# Residue-level notes on a minibinder against a MarR-family regulator

The most distinctive feature of this site is a tyrosine in a loop, flanked by an arginine and a serine: a broad aromatic ring beside a positive charge and a small polar group. It belongs to a DNA-binding transcriptional regulator of the MarR family, from Bacillota. The binder is an 88-residue minibinder. Structures and binding effects alike are computed here; however plausible, none has been measured.

Target sequence: MKADNTISKISRIKEYTNKLIVEELINRGYNGLAPSHGDIIAALLKKGEMTKTEISNSICRDRSTVTVLVRKLNELGYLSTRTNEEDSRYSMVFLTEKGKELKEDFIEISEKLYSIQYIGMTEEQIKSFKDGLEMVYDNFKKNNL

Starting binder sequence: QVSFKRVMEAFGGISSDDFNELLDEEAEERGGEVLSREEYKEILEKFVEDVGKELVSDDPEANKKLAEVKELMLANAEAFYQEYLAQQ

The two are predicted to dock like this:
């Protein structure tokens, strides 16, 4: 009855994917980028300009963590910020030209992950997995965790 | 008195403006008002913990310095809150 190892498997999957992402970033010459930096770059490549709150929700990380990740990527020259025209207390985050140049590498890394992650699953199974994972994530988030 | 701006810069190069934006976002989520002392300190403590985790390296001397800066930030939380209030 208590032999549900789902959380343990999620933890190990995270370890495997992080190792692969770090290896790919280093092999491509991006020493100083962590997997969470990559997640931000990928989100911006897809959505363009984002607030830090939108980034936080997109990569499932706390805003405090996003602040440091954005600062590091800005220091490395991959992204920049500008004042939000509707509320000057907040910033919009966007990729620089240097950041946009990562698109090809990030597509290749993403494709490599996908070639492993969903082996043997139908599109319907993938959708069901993603939907279930979202519900589990929301359950923990709603319980002030 | 320890300068918030200088201590924050020693903490991974984070600008005080970036942290102030985080505070504004947190305040907005909590009702859009000035943060209480307790709320401010909670946010600062979480920030120090989360950012500290991202800054840990393989260099023992860098990690020792990181720990010293974390302690300095937390030890001066009340002074930093007073600076925050003065800017409101």
């Amino acid at each position: 009855m208590k032999a549900d190892n789902t959380i343990s498997k999620i933890s190990r999957i995270k370890e495997y994917t992080n190792k692969l992402i770090v290896e790919e970033l280093i092999n491509r010459g991006y020493n100083g980028l962590a997997p969470s930096h990559g997640d931000i770059i990928a989100a911006l490549l897809k959505k363009g300009e984002m607030t830090k709150t939108e980034i936080s929700n997109s990569i499932c990380r706390d805003r405090s963590t996003v602040t440091v990740l954005v600062r590091k990527l800005n220091e490395l020259g991959y992204l920049s910020t500008r004042t939000n025209e509707e509320d000057s207390r907040y910033s919009m985050v966007f990729l620089t030209e240097k950041g946009k140049e990562l698109k090809e590498d990030f597509i290749e890394i993403s494709e490599k992950l996908y070639s492993i992650q969903y082996i043997g699953m139908t599109e319907e199974q993938i959708k069901s997995f993603k939907d279930g994972l979202e519900m589990v994530y929301d359950n923990f988030k709603k319980n002030n965790l | 008195q320890v300068s918030f701006k200088r201590v924050m810069e020693a903490f991974g190069g984070i600008s005080s403006d970036d942290f102030n934006e985080l505070l504004d976002e947190e305040a907005e989520e909590r009702g859009g008002e000035v943060l209480s002392r307790e709320e401010y300190k909670e946010i600062l403590e979480k920030f120090v913990e989360d950012v500290g985790k991202e800054l840990v390296s393989d260099d023992p001397e860098a990690n020792k310095k990181l720990a010293e800066v974390k302690e300095l930030m937390l030890a001066n939380a009340e002074a930093f809150y007073q600076e925050y209030l003065a800017q409101q």

The tyrosine is target Y90, between R89 and S91. The rest of the site is mostly helical: K52 and T53, then R63 to R71, with R61 and D62 in a loop just before. In the starting model, binder helix 2 faces Y90 and R63, while binder helix 3 lies along S64, T65 and V68. Each round below mutates the parent sequence, meaning the best-ranked design so far.

## Round 1: E25L/D50N

E25L sits in binder helix 2 and D50N in helix 3. Together they are predicted to be advantageous, and both are carried forward. E25 packs against target R63 and Y90, and L25 keeps both contacts. D50 hydrogen-bonds to S64 but lies near the like-charged D62; N50 hydrogen-bonds to D62, S64 and T65. Removing that negative charge probably helps, though the two mutations are not separated.

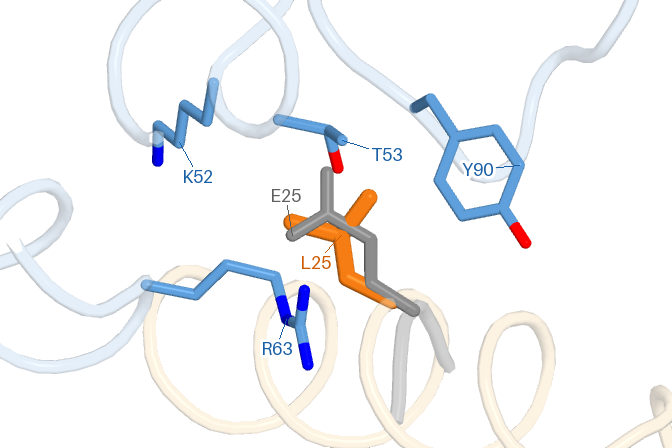
Close-up of E25L with target residues K52, T53, R63 and Y90; the old side chain is gray, the new one orange and the target blue. These views use one predicted model apiece and draw its polar contacts as dashes; the text goes by what most predictions agree on, which may be fewer bonds.

## Round 2: I14T/D24E/E28M/N50A

These mutations span the loop before helix 2 (I14T), helix 2 itself (D24E, E28M) and helix 3 (N50A). The set scores far below the parent sequence, which is retained. In the parent, I14 packs on R71, D24 on R89 and Y90, E28 forms a salt bridge with R89, and N50 hydrogen-bonds to D62, S64 and T65. The variant has no reliable predicted placement, so its new contacts cannot be read. Alanine cannot replace the hydrogen bonds of the N50 side chain, which may contribute.

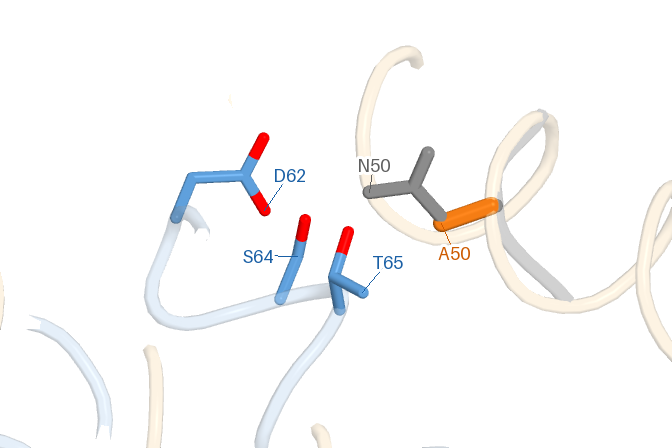
Close-up of N50A, with the variant laid onto the earlier design's pose, near target D62, S64 and T65.

## Round 3: L22F/D24A

Both mutations are in helix 2, and the pair comes out ahead in the prediction, so F22 and A24 join the parent sequence. F22 packs on R63 and S64, just as L22 does. A24 still packs on Y90 but loses D24's contact with R89 and its backbone hydrogen bond to Y90. Phenylalanine's larger aromatic surface may compensate, but the contacts alone do not account for the gain.

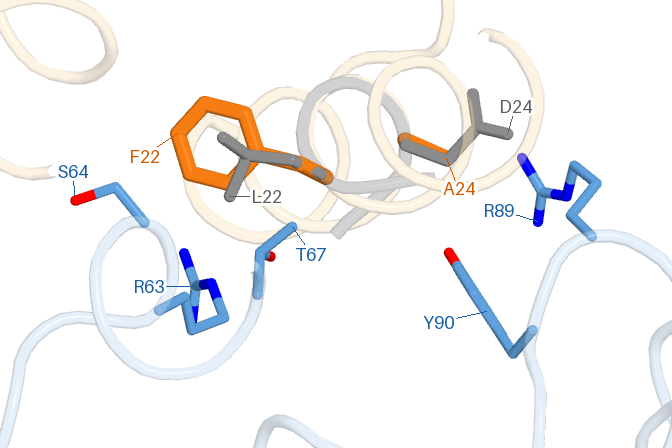
Close-up of L22F and D24A with target residues R63, S64, T67, R89 and Y90.

## Round 4: E28D/E33K/V34P/V56E

E28D is in helix 2; E33K and V34P are in the loop after it, and V56E is in the loop after helix 3. The combination ranks higher than the parent sequence, and all four are kept. Only position 28 touches the target: E28 hydrogen-bonds to Y90, while D28 keeps that bond and adds a salt bridge with R89. The added charge pairing is a likely contributor, but the three mutations without steady contacts cannot be ruled out.

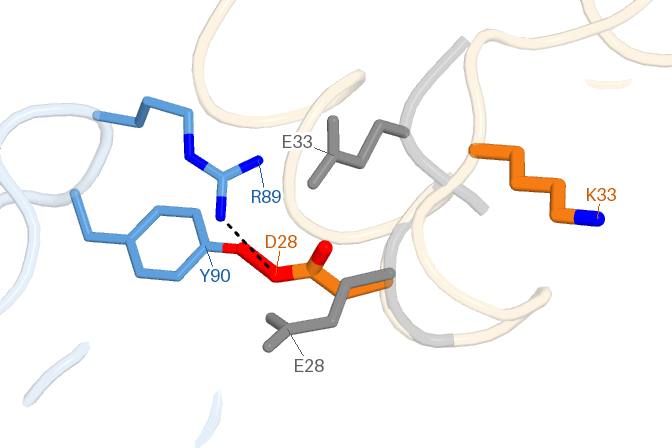
Close-up of E28D and E33K with target residues R89 and Y90.

## Round 5: F4L/L25W/E26A/E49K

F4L lies in helix 1, L25W and E26A in helix 2, and E49K in helix 3. This set is predicted to be beneficial, and all four mutations are carried forward. L25 packs on R63 and Y90; W25 keeps both, reaches T53 and makes a backbone hydrogen bond to Y90. E26A gives up a salt bridge with R63, although binder E21 now forms one there. Positions 4 and 49 have no steady target contact. Tryptophan's larger aromatic surface may favor the set, but its share of the gain is not isolated.

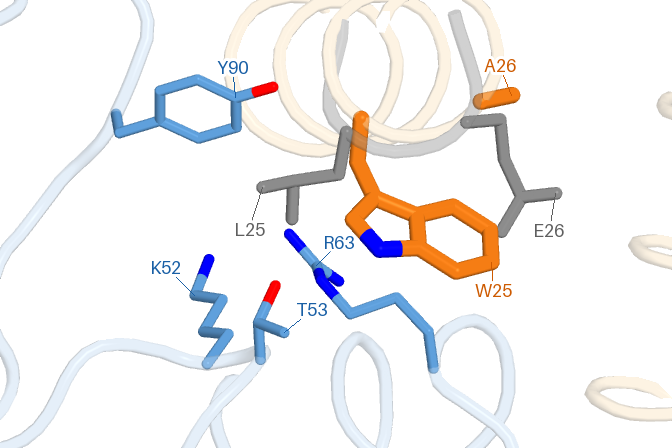
Close-up of L25W and E26A with target residues K52, T53, R63 and Y90.

## Round 6: G13D/I14D/D28R/V51Y

Two mutations fall in the loop before helix 2, one in helix 2 and one in helix 3. As a group they are predicted to be strongly deleterious, and the parent sequence stands. There, G13 has only marginal contact with R71, I14 packs on T67, V51 packs on S64 and V68, and D28 bonds to R89 and Y90 despite lying near D87. No trustworthy variant arrangement emerges. D28R puts a positive charge near R89, where repulsion is a plausible problem.

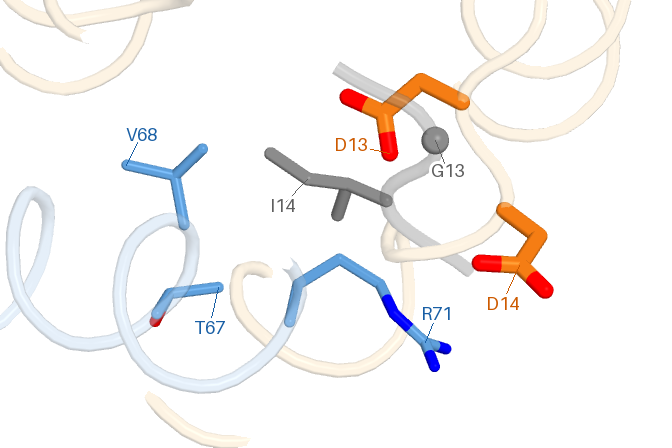
Close-up of G13D and I14D, with the variant laid onto the earlier design's pose, near target T67, V68 and R71.

## Round 7: E9K/E29K

These charge reversals, in helices 1 and 2, are predicted to be neutral, and the parent sequence is left unchanged. Neither position has a steady target contact before or after mutation. W25 loses its packing on T53 but the ranking hardly moves. The lack of direct contact plausibly explains why both reversals are tolerated.

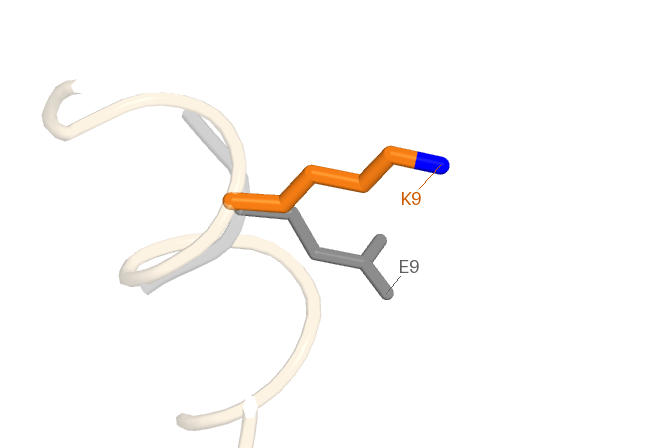
Close-up of E9K, with no target residue close enough to be drawn.

## Round 8: K46L/F47H/E54F/L55A

All four mutations are in helix 3. The set falls far behind in the prediction and is not adopted. In the parent, F47 packs on S64 and T67, L55 packs on V68, and E54 joins a salt bridge with R61 to packing on T65, V68 and L69; K46 has no steady contact. The variant's position on the target cannot be predicted with confidence. Phenylalanine at 54 cannot pair its charge with R61, one possible cause among several.

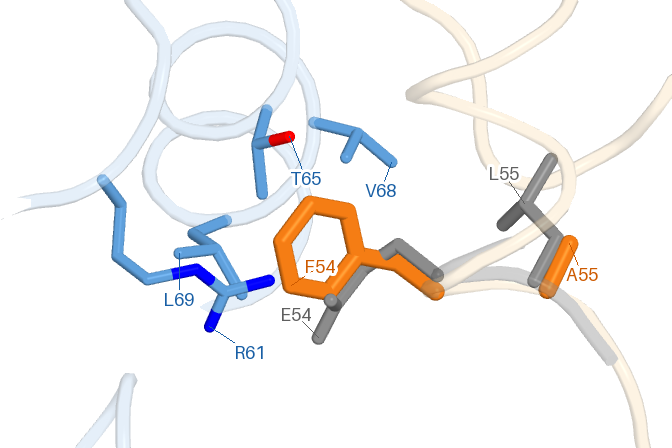
Close-up of E54F and L55A, with the variant laid onto the earlier design's pose, near target R61, T65, V68 and L69.

## Round 9: G13S/I14M

Both mutations are in the loop before helix 2, and the pair ranks lower, so neither is kept. S13 gains a hydrogen bond to target E75, where G13 has only slight contact with R71. M14 packs on R71 instead of on T67, as I14 does. The extra hydrogen bond evidently does not offset whatever is lost; the contacts do not settle which mutation is responsible.

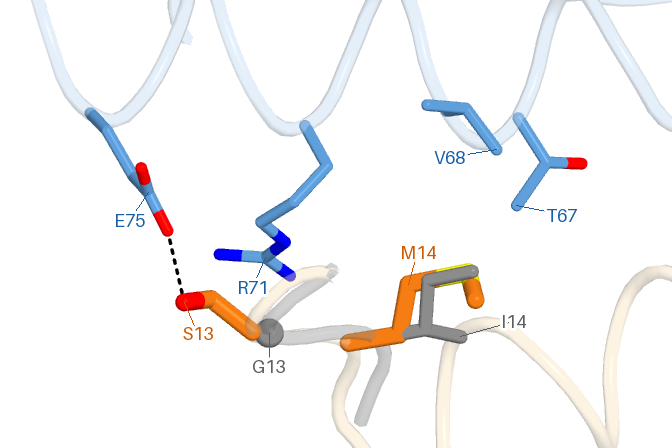
Close-up of G13S and I14M with target residues T67, V68, R71 and E75.

## Round 10: E29K/A79E

E29K is in helix 2 and A79E in helix 4. The pair is predicted to be neutral, and the parent sequence continues unchanged. Neither position makes steady target contact in either version. I14 additionally packs on V68, without a visible benefit in the ranking. Distance from the target again offers a simple explanation.

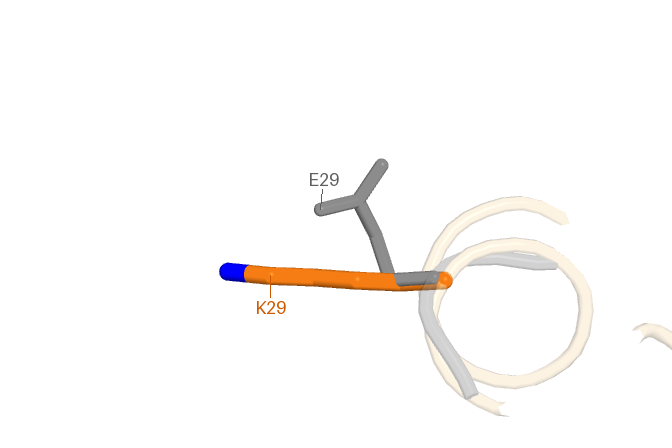
Close-up of E29K, with no target residue close enough to be drawn.

## Round 11: A24F/W25D/D28E/Q87K

The first three mutations are in helix 2 and the fourth in helix 4. Together they are predicted to be highly damaging, and the parent sequence is retained. F24 still packs on R89 and Y90, but the backbone hydrogen bond that A24 makes to Y90 disappears. D25 hydrogen-bonds to T53 and forms a salt bridge with R63, yet loses W25's contacts with Y90. E28 loses D28's contacts altogether, while position 87 touches nothing. Aspartate has no aromatic surface to offer Y90, which may explain part of the drop.

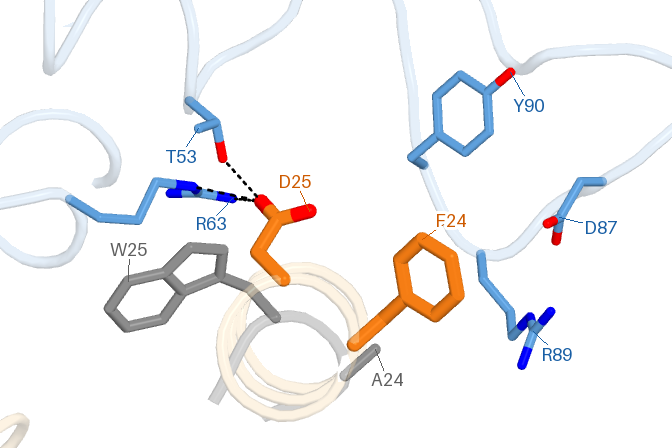
Close-up of A24F and W25D with target residues T53, R63, D87, R89 and Y90.

## Round 12: D28L/V51Q

One mutation is in helix 2, the other in helix 3. The double mutant scores far below the parent sequence and is dropped. D28 provides a salt bridge with R89 and a hydrogen bond to Y90; V51 packs on S64 and V68. The model finds no dependable placement for the variant. Leucine has no charge to pair with R89, a likely handicap, but V51Q changes at the same time.

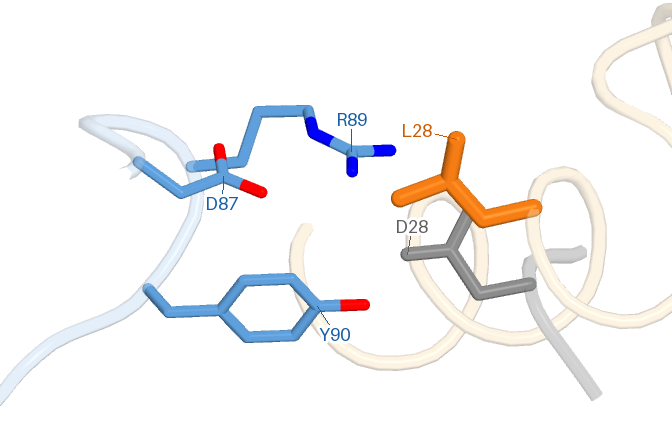
Close-up of D28L, with the variant laid onto the earlier design's pose, near target D87, R89 and Y90.

## Round 13: D28W/N50S

Again one mutation is in helix 2 and one in helix 3, and the pair is predicted to be severely deleterious. The parent sequence keeps D28, with its R89 and Y90 contacts, and N50, which hydrogen-bonds to D62 and S64. With the variant's placement uncertain, the replacement contacts are unknown. Tryptophan brings aromatic surface but no negative charge for R89, which may matter more here.

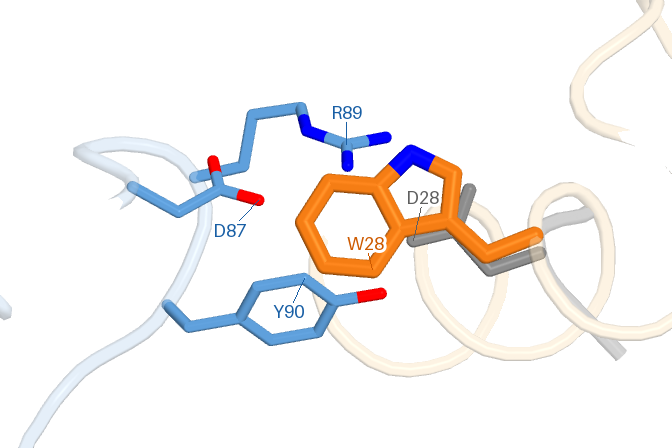
Close-up of D28W, with the variant laid onto the earlier design's pose, near target D87, R89 and Y90.

## Round 14: G13D/I14W/A24D/W25Y

These mutations cover the loop before helix 2 and the helix's Y90-facing region. The set comes out far behind in the prediction, leaving the parent sequence in place. I14 packs on T67; A24 packs on R89 and Y90; W25 packs on T53, R63 and Y90. A24 and W25 also make backbone hydrogen bonds to Y90. No credible variant pose is available. Tyrosine is aromatic but smaller than tryptophan, so lost packing is possible, though unproven among four mutations.

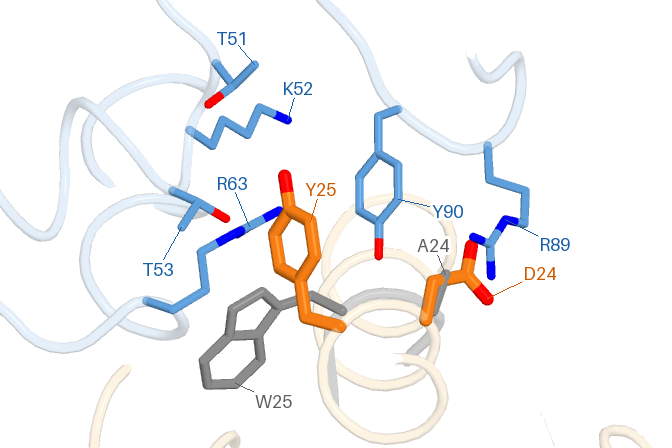
Close-up of A24D and W25Y, with the variant laid onto the earlier design's pose, near target T51, K52, T53, R63, R89 and Y90.

## Round 15: D28L/L55Q

D28L, in helix 2, is paired here with L55Q in helix 3. The combination is predicted to be very damaging and is not carried forward. D28 bonds to R89 and Y90, and L55 packs on V68, but the variant yields no clear binding arrangement. Losing a charge at 28 and a nonpolar side chain at 55 could both hurt; the test cannot divide the effect.

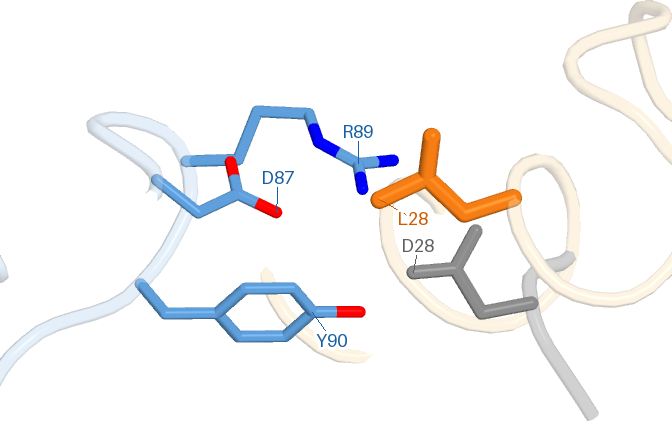
Close-up of D28L, with the variant laid onto the earlier design's pose, near target D87, R89 and Y90.

## Round 16: G13A/F22W/E54Q/L55F

G13A is in the loop, F22W in helix 2, and E54Q and L55F in helix 3. The set ranks far lower, and the parent sequence remains. F22 packs on R63 and S64, L55 on V68, and E54 pairs with R61 while packing on T65, V68 and L69. The variant's interface is too uncertain to interpret. Glutamine is close to glutamate in size but lacks its charge, so a weaker pairing with R61 is one plausible factor.

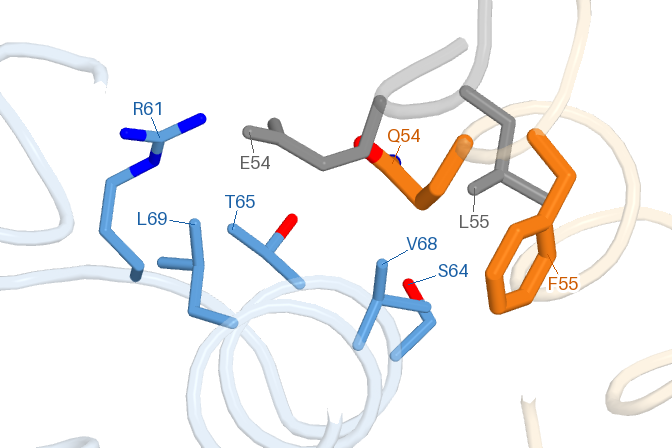
Close-up of E54Q and L55F with target residues R61, S64, T65, V68 and L69.

## Round 17: F22L/D28I/K46R/E54D

Two mutations are in helix 2 and two in helix 3. As a set they are predicted to be profoundly deleterious, and none is adopted. F22 packs on R63 and S64, D28 bonds to R89 and Y90, and E54 contacts R61, T65, V68 and L69; K46 has no steady contact. The modelled variant does not dock convincingly. D54 retains the charge but is shorter than E54, so reduced reach may contribute, alongside the loss of charge at 28.

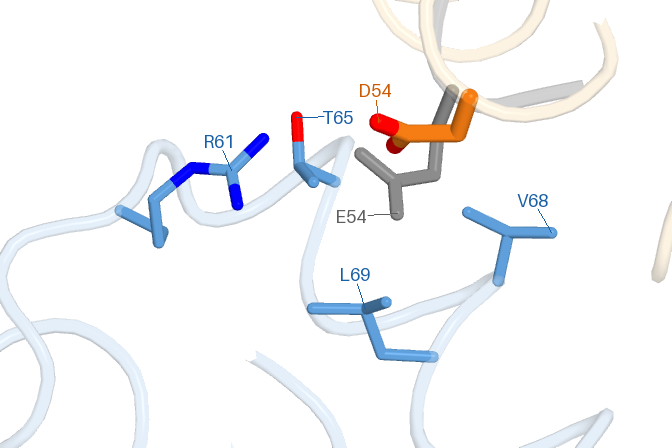
Close-up of E54D, with the variant laid onto the earlier design's pose, near target R61, T65, V68 and L69.

## Round 18: E21Q/F47S

E21Q is in helix 2 and F47S in helix 3. The pair scores far below the parent sequence, which is unchanged. E21 forms salt bridges with K52 and R63, packs on K52 and Y90, and hydrogen-bonds to both the side chain and backbone of S91. F47 packs on S64 and T67. The variant has no firm predicted position. Glutamine removes the charge facing K52 and R63, and serine removes an aromatic ring; either could plausibly be costly.

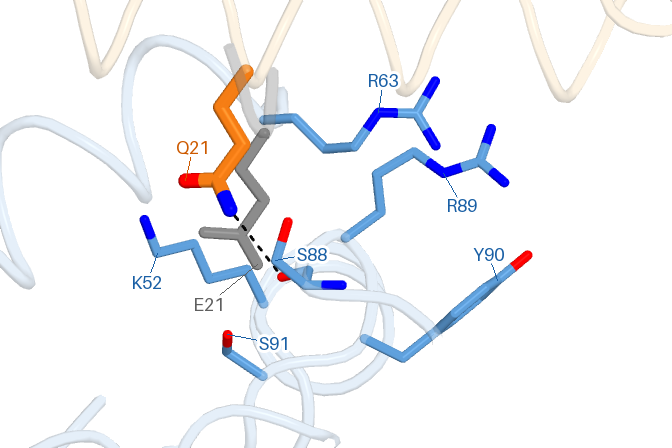
Close-up of E21Q with target residues K52, R63, S88, R89, Y90 and S91.

## The best design and what the target wants

The best-ranked design is the one reached in round 5, and it is predicted to be far better than the start.

Final binder sequence: QVSLKRVMEAFGGISSDDFNEFLAWAADERGGKPLSREEYKEILEKFVKNVGKELESDDPEANKKLAEVKELMLANAEAFYQEYLAQQ

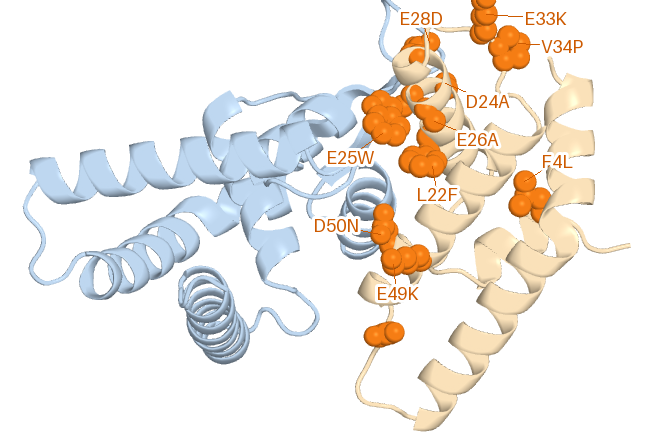
The whole final complex, with the target pale blue, the binder pale orange and the side chains that differ from the start shown as orange spheres.

The predictions favor a binder with two cooperating helices. On helix 2, position 25 appears to want a large aromatic side chain against Y90 and R63: tryptophan is in the best design, while sets with aspartate or tyrosine there fall far behind. Position 22 favors phenylalanine, with leucine and tryptophan both appearing in poor sets. Alanine is the best choice seen at 24. Acids suit 21, near K52, R63 and S91, and 28, near R89 and Y90. At 28, aspartate is preferred in the current context; every set replacing it ranks far lower, including one with glutamate. D18, which forms a salt bridge with K52, is never varied, so its importance is untested.

On helix 3, the predictions favor phenylalanine at 47, asparagine at 50, valine at 51 and leucine at 55, facing the S64 to V68 stretch and nearby D62. Glutamate at 54 combines charge for R61 with packing on T65, V68 and L69. In the loop before helix 2, isoleucine at 14 is the safest choice seen, and glycine at 13 is best left alone.

What to avoid, then, is losing the acids that face the target's basic residues, placing a negative charge beside D62, or shrinking the aromatic contacts. Positions 9, 29 and 79, away from the target, appear to tolerate charge changes. Most of these lessons come from combined mutations, so they are guides to what the predictions favor, not proof of what each residue contributes.